Antibody Fv variants against ribosomal protein bS6

The target was the bacterial small ribosomal subunit protein bS6.

Target sequence: MRNYELAYILDPELDEQSLAALEERIKGWIESTGGKIKTIDNWGKRRLAYPIKKRNDGYYYFVQIEIPPQAGVMIERDLRLSEQVLRFLISLQESV

Starting Fv, numbered sequentially along each chain: VH: EVTLKESGPALVKPTQTLTLTCTFSGFSESIDELGFGWIRQPPGKALEWLANINPKDRKRYNPSLKNRLTISKDTSKNQVVLTMTNMDPVDTATYYCARDETDRFDVWGQGTMVTVSS VL: DIQMTQSPSSLSASVGDRVTITCLASEDIDYNVAWYQQKPGKAPKLLIYAATNLESGVPSRFSGSGSGTDYTLTISSLQPEDFATYYCQQEFLGLFTFGGGTKVEIK

Predicted complex (target, then binder):
């Protein structure tokens, strides 16, 4: 188990119900690997420097996770397949 | 005119903690509504981003340095403060503060040279 | 982490020359590129943001282009005041990375 930061931007056009559903799906993808969510830092809606998928804003999340070394590839695959995830990045954290 | 000025010690011993202050003037907005970053440049080398603080105290750090860095705002003094722990001679650099305007640094301070030596 | 590879590391040119500087990102960064000019002993100065937008007060001989992973700064007719070091910079999910710099010298 290692510590990572999972950052992602979600589609700002999602209604509240759809956004909550996507948030729960993402948590499920992390936990299905045996991973653990430590913290979720929700920055809310922010302007993008350049349009992504024709969106000028996005909902920003920064999530501290603890996952097995190979879980990142599976989480990235799930995020990449979701059209409503505009951008994501998983970064290894050097220490707690 | 919008200006930024870095201040702090010119000389720091290895293992000590560096504290740098960036003072802002000429802005019509409150410091709480502005975004700021710290960037360093070792002599003769490239620029390296260190940290940002944005509105609502949103903070981001260079991952290779994250456990050594703390960024904060002091609204009473119109200042942004960077603290860097466990200084080493390789941290010798000019340290800049800059305004972050939508993922770009549009206003820079003149920089302050920090030497880390015994 | 996203890497920025800037090329060339240096070049020599004459006044009036067209100069092109390239940055290559390790991932698609969706035009989120800025370009800076730095003269010796001075702080960097913003030239271009969002890959193509000219910062206010910057001469029109400077332009930015590119997409995906490949971005370019062009100086259409080099002037004496343009001899400097140039840096690209990207942002991705709140993390900033600068290129290694390109020194433009007089021939």
């Amino acid at each position: 188990m290692r510590n990572y930061e999972l950052a992602y931007i979600l589609d700002p056009e999602l209604d509240e119900q759809s956004l909550a559903a996507l948030e729960e799906r993402i948590k499920g993808w992390i936990e299905s690997t045996g991973g653990k969510i430590k913290t979720i830092d929700n920055w809310g809606k922010r302007r993008l420097a350049y349009p992504i998928k024709k969106r000028n804003d996005g909902y920003y999340y920064f999530v501290q996770i603890e996952i097995p070394p190979q879980a990142g590839v599976m989480i990235e695959r799930d995020l990449r397949l979701s059209e409503q995830v505009l951008r994501f990045l998983i970064s290894l954290q050097e220490s707690v | 005119e919008v200006t930024l000025k870095e201040s702090g010690p010119a000389l720091v011993k290895p293992t000590q903690t560096l504290t740098l202050t960036c003072t802002f003037s000429g802005f019509s907005e409150s410091i709480d509504e502005l975004g700021f970053g710290w960037i360093r440049q070792p002599p003769g080398k490239a620029l390296e981003w260190l940290a940002n603080i944005n509105p609502k105290d949103r903070k981001r750090y260079n991952p290779s340095l994250k456990n050594r860095l703390t960024i904060s705002k002091d609204t009473s003094k119109n200042q942004v403060v960077l603290t860097m722990t466990n200084m080493d001679p390789v941290d010798t650099a000019t340290y800049y503060c800059a305004r972050d305007e939508t993922d770009r640094f549009d206003v820079w301070g003149q920089g302050t040279m920090v030497t880390v030596s015994s | 982490d996203i890497q920025m590879t800037q090329s060339p590391s240096s070049l020599s040119a004459s006044v009036g020359d067209r100069v092109t500087i390239t940055c290559l990102a390790s991932e698609d960064i969706d035009y989120n590129v800025a370009w800076y000019q730095q003269k010796p002993g001075k702080a960097p100065k913003l030239l271009i943001y969002a890959a193509t937008n000219l910062e206010s007060g910057v001469p029109s001989r400077f332009s930015g282009s590119g997409s995906g992973t490949d971005y370019t700064l062009t100086i259409s007719s080099l002037q004496p005041e343009d001899f400097a070091t140039y840096y690209c910079q990207q942002e991705f999910l709140g993390l900033f990375t600068f290129g290694g710099g390109t020194k433009v010298e007089i021939k």

All structures were computed, and each binding outcome is a prediction drawn from them, with nothing measured.

Round 1 made the replacement heavy-chain Arg58→Leu, in CDR-H2. The variant's predicted affinity, set against the starting design, came out behind. Arg58 had rested against target Trp43, and with leucine the complex could not be modeled with confidence. Arginine's long, flat-ended side chain may suit that indole ring better than a short, branched one.

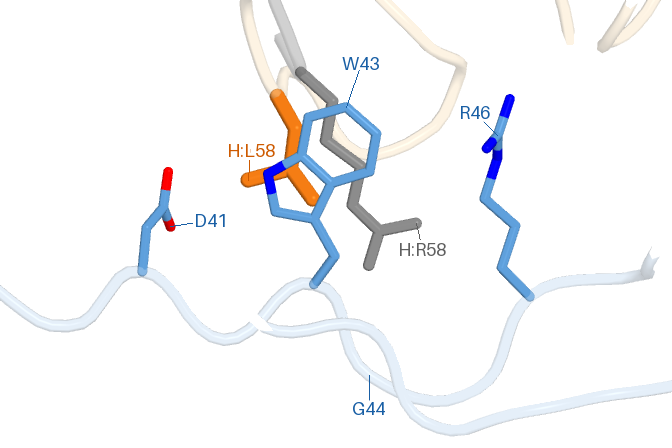
Heavy-chain Arg58→Leu, with the old side chain in gray, the new one in orange, and target Asp41, Trp43 and Arg46 in blue. These views use one predicted model apiece and draw its polar contacts as dashes; only those that persist from model to model count as bonds in the text.

Round 2 looked at light-chain Leu93→Val, in CDR-L3. Predicted call: reduced binding. Leu93 had lain on a largely hydrophobic patch of the target's strands, formed by Ala7, Ile9, Tyr60, Phe88 and Leu89. The valine variant gave no reliable bound structure. Valine is also nonpolar but a carbon shorter, so it may have lacked the reach to fill this patch.

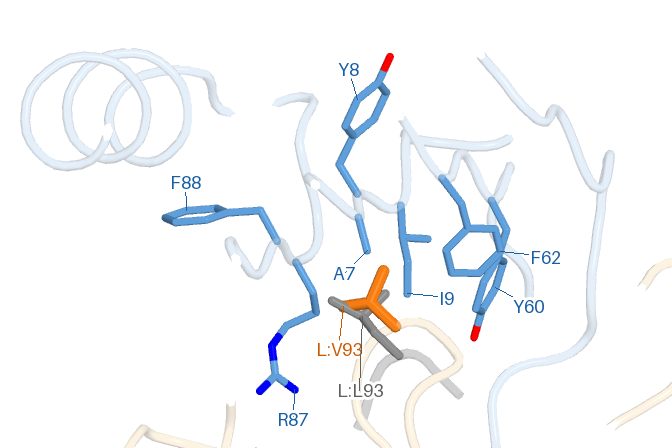
Light-chain Leu93→Val, shown with target Ala7, Ile9, Tyr60 and Phe88.

In round 3, light-chain Asn32→Leu, when placed in the starting design, seemed inconsequential for predicted binding. This CDR-L1 asparagine had only grazed target Ala49. Leucine leaned on target Arg87 instead, while heavy-chain Asp103 lost its contact with target Ala49. The gain and the loss may have canceled, and the starting design remained the current lead.

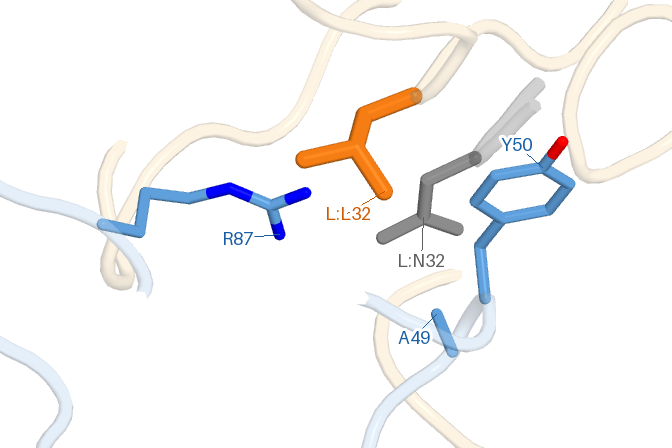
Light-chain Asn32→Leu near target Ala49, Tyr50 and Arg87.

Round 4 introduced light-chain Asp30→Trp, in CDR-L1. The variant's modeled affinity, compared with that of the current lead, was lower. Asp30 had sat against target Arg87 and formed a salt bridge with it. Tryptophan removed the charge and added bulk, either of which could have mattered, but the complex was too uncertain to tell.

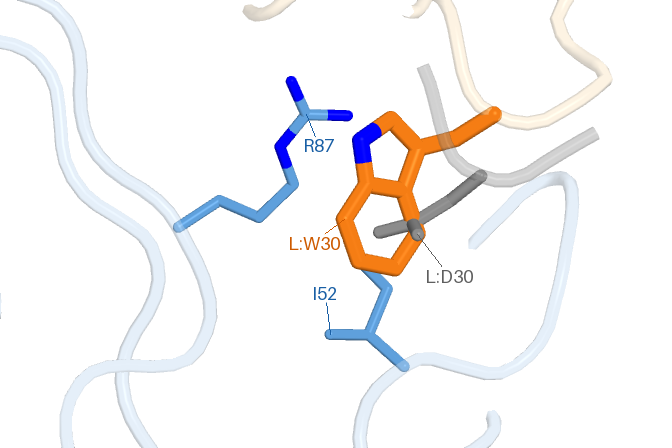
Light-chain Asp30→Trp, shown with target Ile52 and Arg87.

Round 5 tried heavy-chain Asn54→Tyr, in CDR-H2. Predicted binding verdict: greatly improved. Asparagine had made only glancing contact with target Arg46, whereas tyrosine settled against target Trp43. The larger aromatic side chain probably covered a part of this strand tryptophan that asparagine had left exposed. The variant became the current lead.

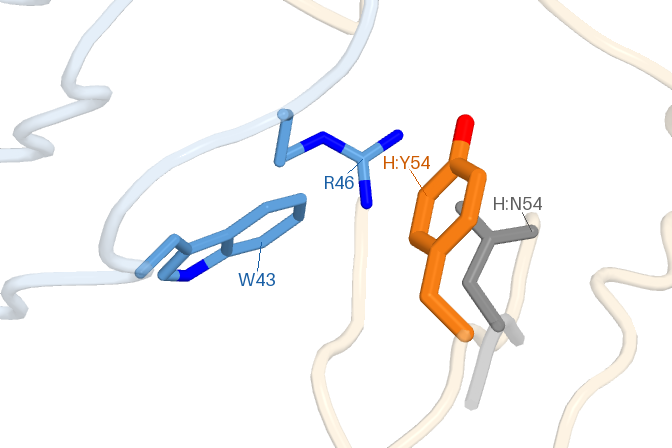
Heavy-chain Asn54→Tyr beside target Trp43 and Arg46.

In round 6, heavy-chain Arg60→Trp/light-chain Asn32→Pro seemed to diminish predicted affinity sharply. Arg60, in CDR-H2, had formed a salt bridge with target Glu5 while lying against target Trp43 and Phe62. Light-chain Asn32 had just brushed target Ala49 and Arg87. No dependable binding arrangement emerged for the variant. Losing the charge pair or constraining CDR-L1 with proline could each have hurt, and this round could not separate them.

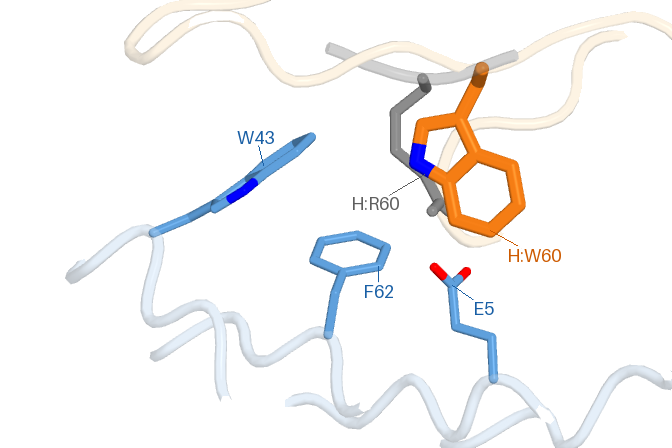
Heavy-chain Arg60→Trp, shown with target Glu5, Trp43 and Phe62.

Round 7 turned to light-chain Gly94→Leu, in CDR-L3. Set against the current lead, its computed affinity came out ahead. Glycine had made no lasting contact, but leucine reached target Trp43, Arg46, Tyr60 and Phe62. Heavy-chain Asp103 also gained a salt bridge with target Arg46, while light-chain Leu93 gave up target Tyr60. Leucine likely filled vacant space over the aromatic cluster, and it was carried forward alongside heavy-chain Tyr54.

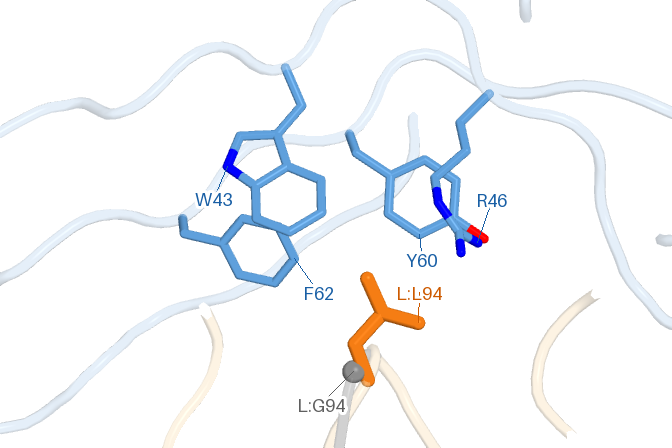
Light-chain Gly94→Leu among target Trp43, Arg46, Tyr60 and Phe62.

Round 8 looked at heavy-chain Asp103→Gln/light-chain Ala51→Ile. Predicted call: enhanced binding. In CDR-H3, Asp103 had paired with target Arg46 and touched target Ala49; glutamine traded these contacts for a hydrogen bond to the backbone of target Arg47. In CDR-L2, Ala51 had made no consistent contact, and isoleucine only skimmed target Tyr50.

Nearby contacts shifted too. Heavy-chain Thr102 moved from target Ala49 to Arg47. Light-chain Asp30 and Tyr31 gained backbone hydrogen bonds with target Tyr50, although the former lost its salt bridge to target Arg87 and the latter its packing against Tyr50. Better hydrogen bonding along this strand and loop may have outweighed the lost salt bridges. Neither replacement was tested alone, so the credit went to the pair, and both entered the current lead.

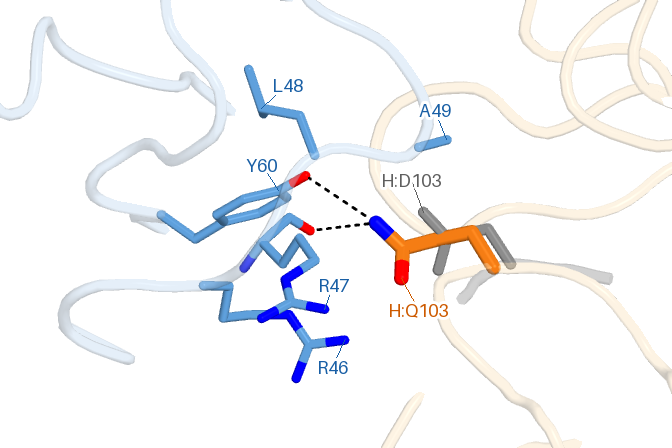
Heavy-chain Asp103→Gln alongside target Arg46, Arg47, Leu48 and Ala49.

In round 9, heavy-chain Arg60→Trp, placed alone in the current lead, seemed strongly unfavorable to predicted binding. Tryptophan still touched target Glu5, Trp43 and Phe62, but could not form the salt bridge. Heavy-chain Thr102 slipped back to target Ala49, heavy-chain Gln103 lost its hydrogen bond, and light-chain Ile2 left target Leu89. Contact with the same neighbors apparently could not substitute for a positive charge facing Glu5.

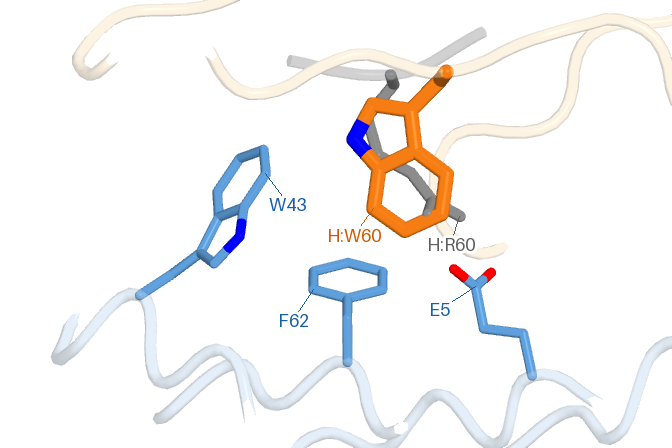
Heavy-chain Arg60→Trp next to target Glu5, Trp43 and Phe62.

Round 10 made the reversion heavy-chain Tyr54→Asn. The variant's predicted affinity was far lower than that of the current lead. Tyrosine had by now rested on both target Trp43 and Arg46, and asparagine scarcely reached either. The hydrogen bonds from heavy-chain Gln103 to target Arg47 and from light-chain Tyr31 to target Tyr50 also disappeared, suggesting that the ring helped seat the neighboring loops.

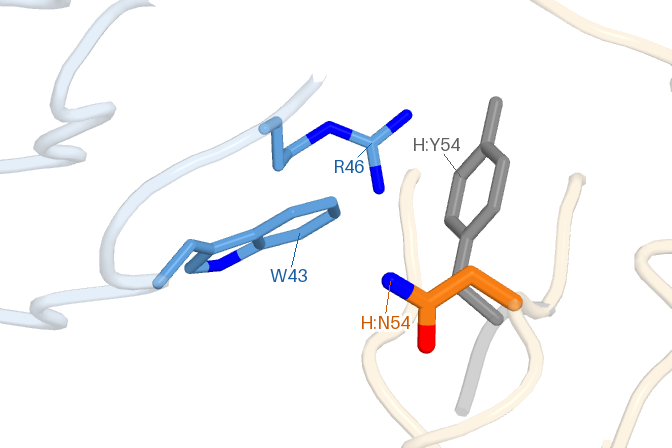
Heavy-chain Tyr54→Asn beside target Trp43 and Arg46.

Round 11 tried heavy-chain Arg60→Thr. Computed binding verdict: much worse. Threonine kept contact with target Trp43 but lost Phe62 and the salt bridge to Glu5. Light-chain Leu93 regained target Tyr60, which did not make up the difference. With both a large and a small neutral side chain faring badly, arginine's combination of charge and reach looked important.

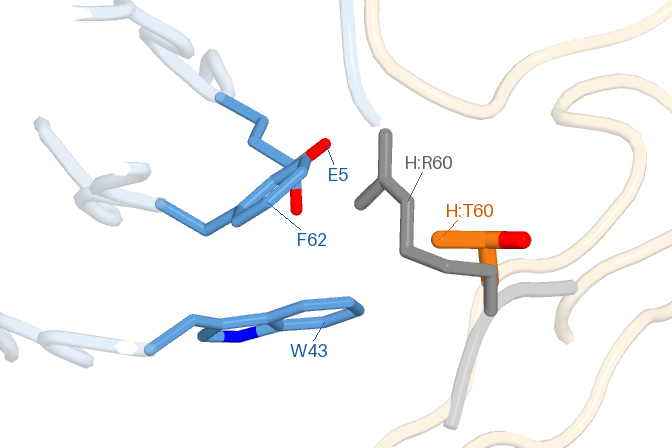
Heavy-chain Arg60→Thr, shown with target Glu5, Trp43 and Phe62.

In round 12, heavy-chain Tyr54→Pro/light-chain Leu93→Glu seemed to diminish modeled affinity severely. The variant had no trustworthy placement on the target. Proline removed the aromatic ring that had covered target Trp43 and Arg46, and glutamate put a charge where leucine had met target Ala7, Tyr8, Ile9, Arg87, Phe88 and Leu89. Burying a carboxylate on that mostly nonpolar surface would probably be costly, but each replacement's share remained unknown.

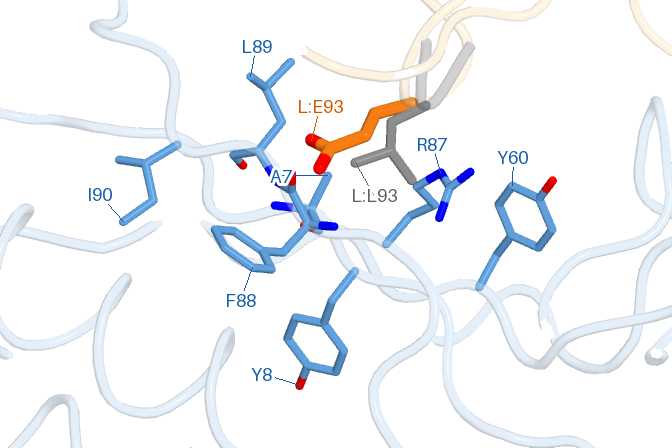
Light-chain Leu93→Glu, with the variant overlaid on the earlier design's pose, near target Ala7, Tyr8, Arg87, Phe88 and Leu89.

Round 13 tested heavy-chain Tyr54→Ser. Its expected affinity, set against the current lead, came out behind. Like asparagine, serine made only faint contact with target Trp43 and Arg46, and the same hydrogen bonds from heavy-chain Gln103 and light-chain Tyr31 were lost. Both small polar residues seemed unable to replace the ring, though the contacts did not explain why serine cost less.

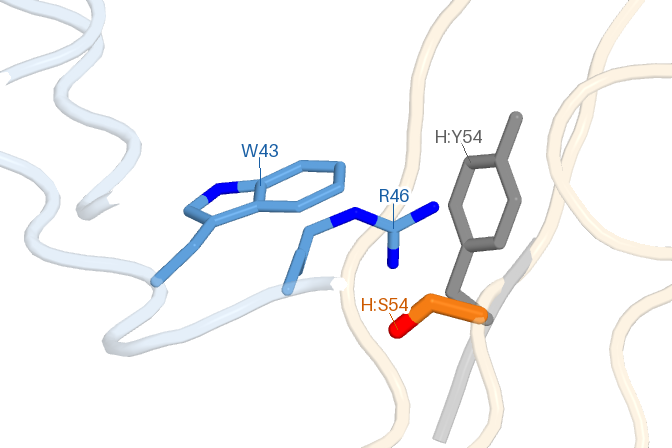
Heavy-chain Tyr54→Ser near target Trp43 and Arg46.

Round 14 looked at light-chain Ala50→Lys, in CDR-L2. Predicted call: reduced binding. Alanine had fitted against target Tyr50, whereas lysine merely brushed target Ala49. Heavy-chain Thr102 and Gln103 let go of target Arg47, with Gln103 shifting to Ala49, and light-chain Tyr31 lost its backbone hydrogen bond. A long, charged side chain probably fitted poorly where a methyl group had let the target loop come close.

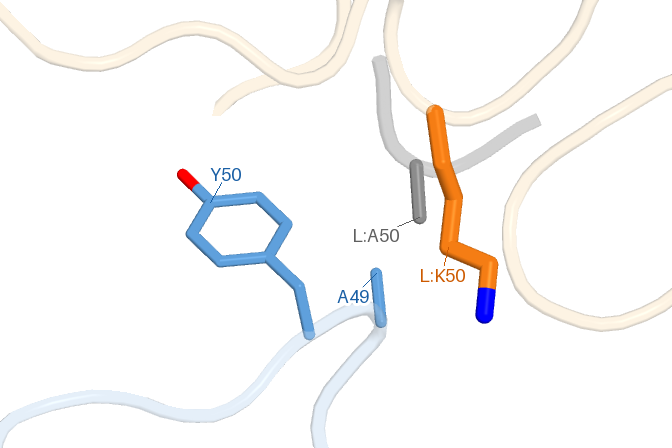
Light-chain Ala50→Lys beside target Ala49 and Tyr50.

In round 15, light-chain Leu93→Tyr, when placed in the current lead, seemed highly unfavorable to computed binding. Tyrosine kept most of leucine's partners, losing target Tyr8, and hydrogen-bonded to the backbone of target Arg87 and Phe88. Light-chain Asp30 also gained a backbone hydrogen bond with Arg87. However, heavy-chain Gln103 and light-chain Tyr31 lost their hydrogen bonds, and light-chain Ile2 parted from target Leu89. The larger ring may have made its local bonds at the price of shifting the rest of the Fv.

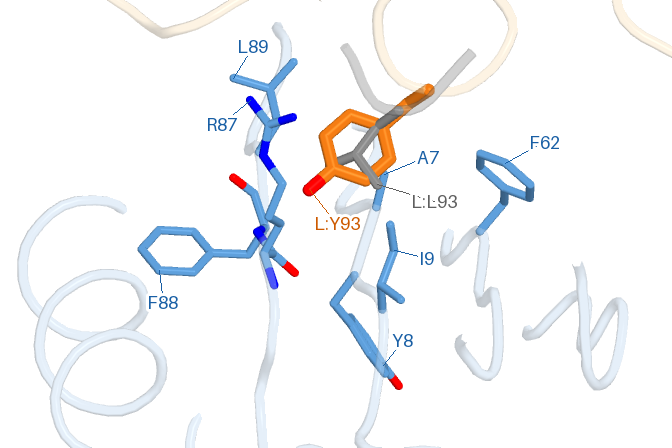
Light-chain Leu93→Tyr among target Ala7, Tyr8, Ile9, Arg87, Phe88 and Leu89.

Round 16 introduced light-chain Asn32→Tyr. The variant's predicted affinity, compared with that of the current lead, was lower. Both side chains lay against target Ala49 and Tyr50, so the ring brought no new partner. Heavy-chain Thr102 moved from target Arg47 to Ala49, heavy-chain Gln103 lost its hydrogen bond, and light-chain Leu94 lost target Phe62. The extra bulk may have nudged those loops out of place.

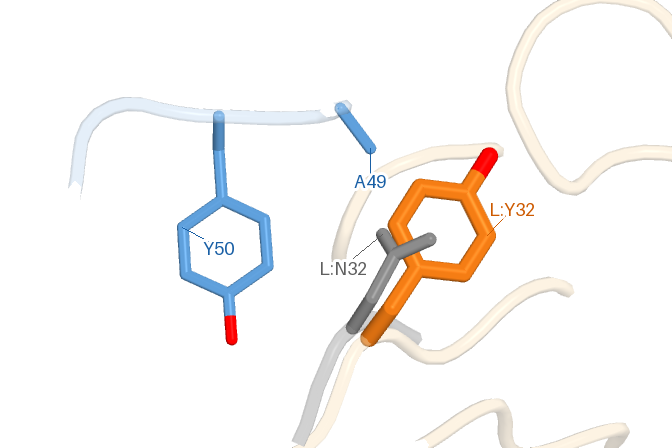
Light-chain Asn32→Tyr next to target Ala49 and Tyr50.

The best design overall was the round 8 variant, carrying heavy-chain Asn54→Tyr/Asp103→Gln and light-chain Ala51→Ile/Gly94→Leu. It was predicted to bind far better than the start, and its interface was modeled with confidence.

Final sequence: VH: EVTLKESGPALVKPTQTLTLTCTFSGFSESIDELGFGWIRQPPGKALEWLANIYPKDRKRYNPSLKNRLTISKDTSKNQVVLTMTNMDPVDTATYYCARDETQRFDVWGQGTMVTVSS VL: DIQMTQSPSSLSASVGDRVTITCLASEDIDYNVAWYQQKPGKAPKLLIYAITNLESGVPSRFSGSGSGTDYTLTISSLQPEDFATYYCQQEFLLLFTFGGGTKVEIK

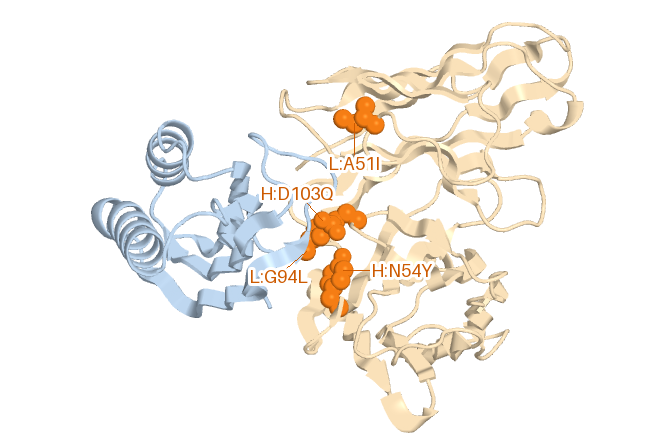
The whole final complex, with the target in pale blue, the binder in pale orange, and the side chains that differ from the start as orange spheres.

For this target, the predictions favored covering the aromatic and aliphatic surface of the strands with CDR-H2 and CDR-L3. Around target Trp43, that meant tyrosine at heavy-chain 54 and arginines at heavy-chain 58 and 60, the latter pairing with target Glu5. Leucine suited light-chain 93, on the patch around target Ala7, Ile9 and Phe88, and light-chain 94, against target Trp43, Tyr60 and Phe62. Along target Arg47 to Tyr50, they favored backbone hydrogen bonding and a close fit, with heavy-chain Gln103 and light-chain Ile51 taken together and a small residue at light-chain 50.

The predictions disfavored neutral replacements at heavy-chain 60, small polar residues at heavy-chain 54, and either shortening light-chain Leu93 or enlarging it to tyrosine. They also went against tryptophan at light-chain 30, tyrosine at light-chain 32 and lysine at light-chain 50. New local contacts were no guarantee of better predicted binding when they came at the expense of the hydrogen bonds to target Arg47 and Tyr50.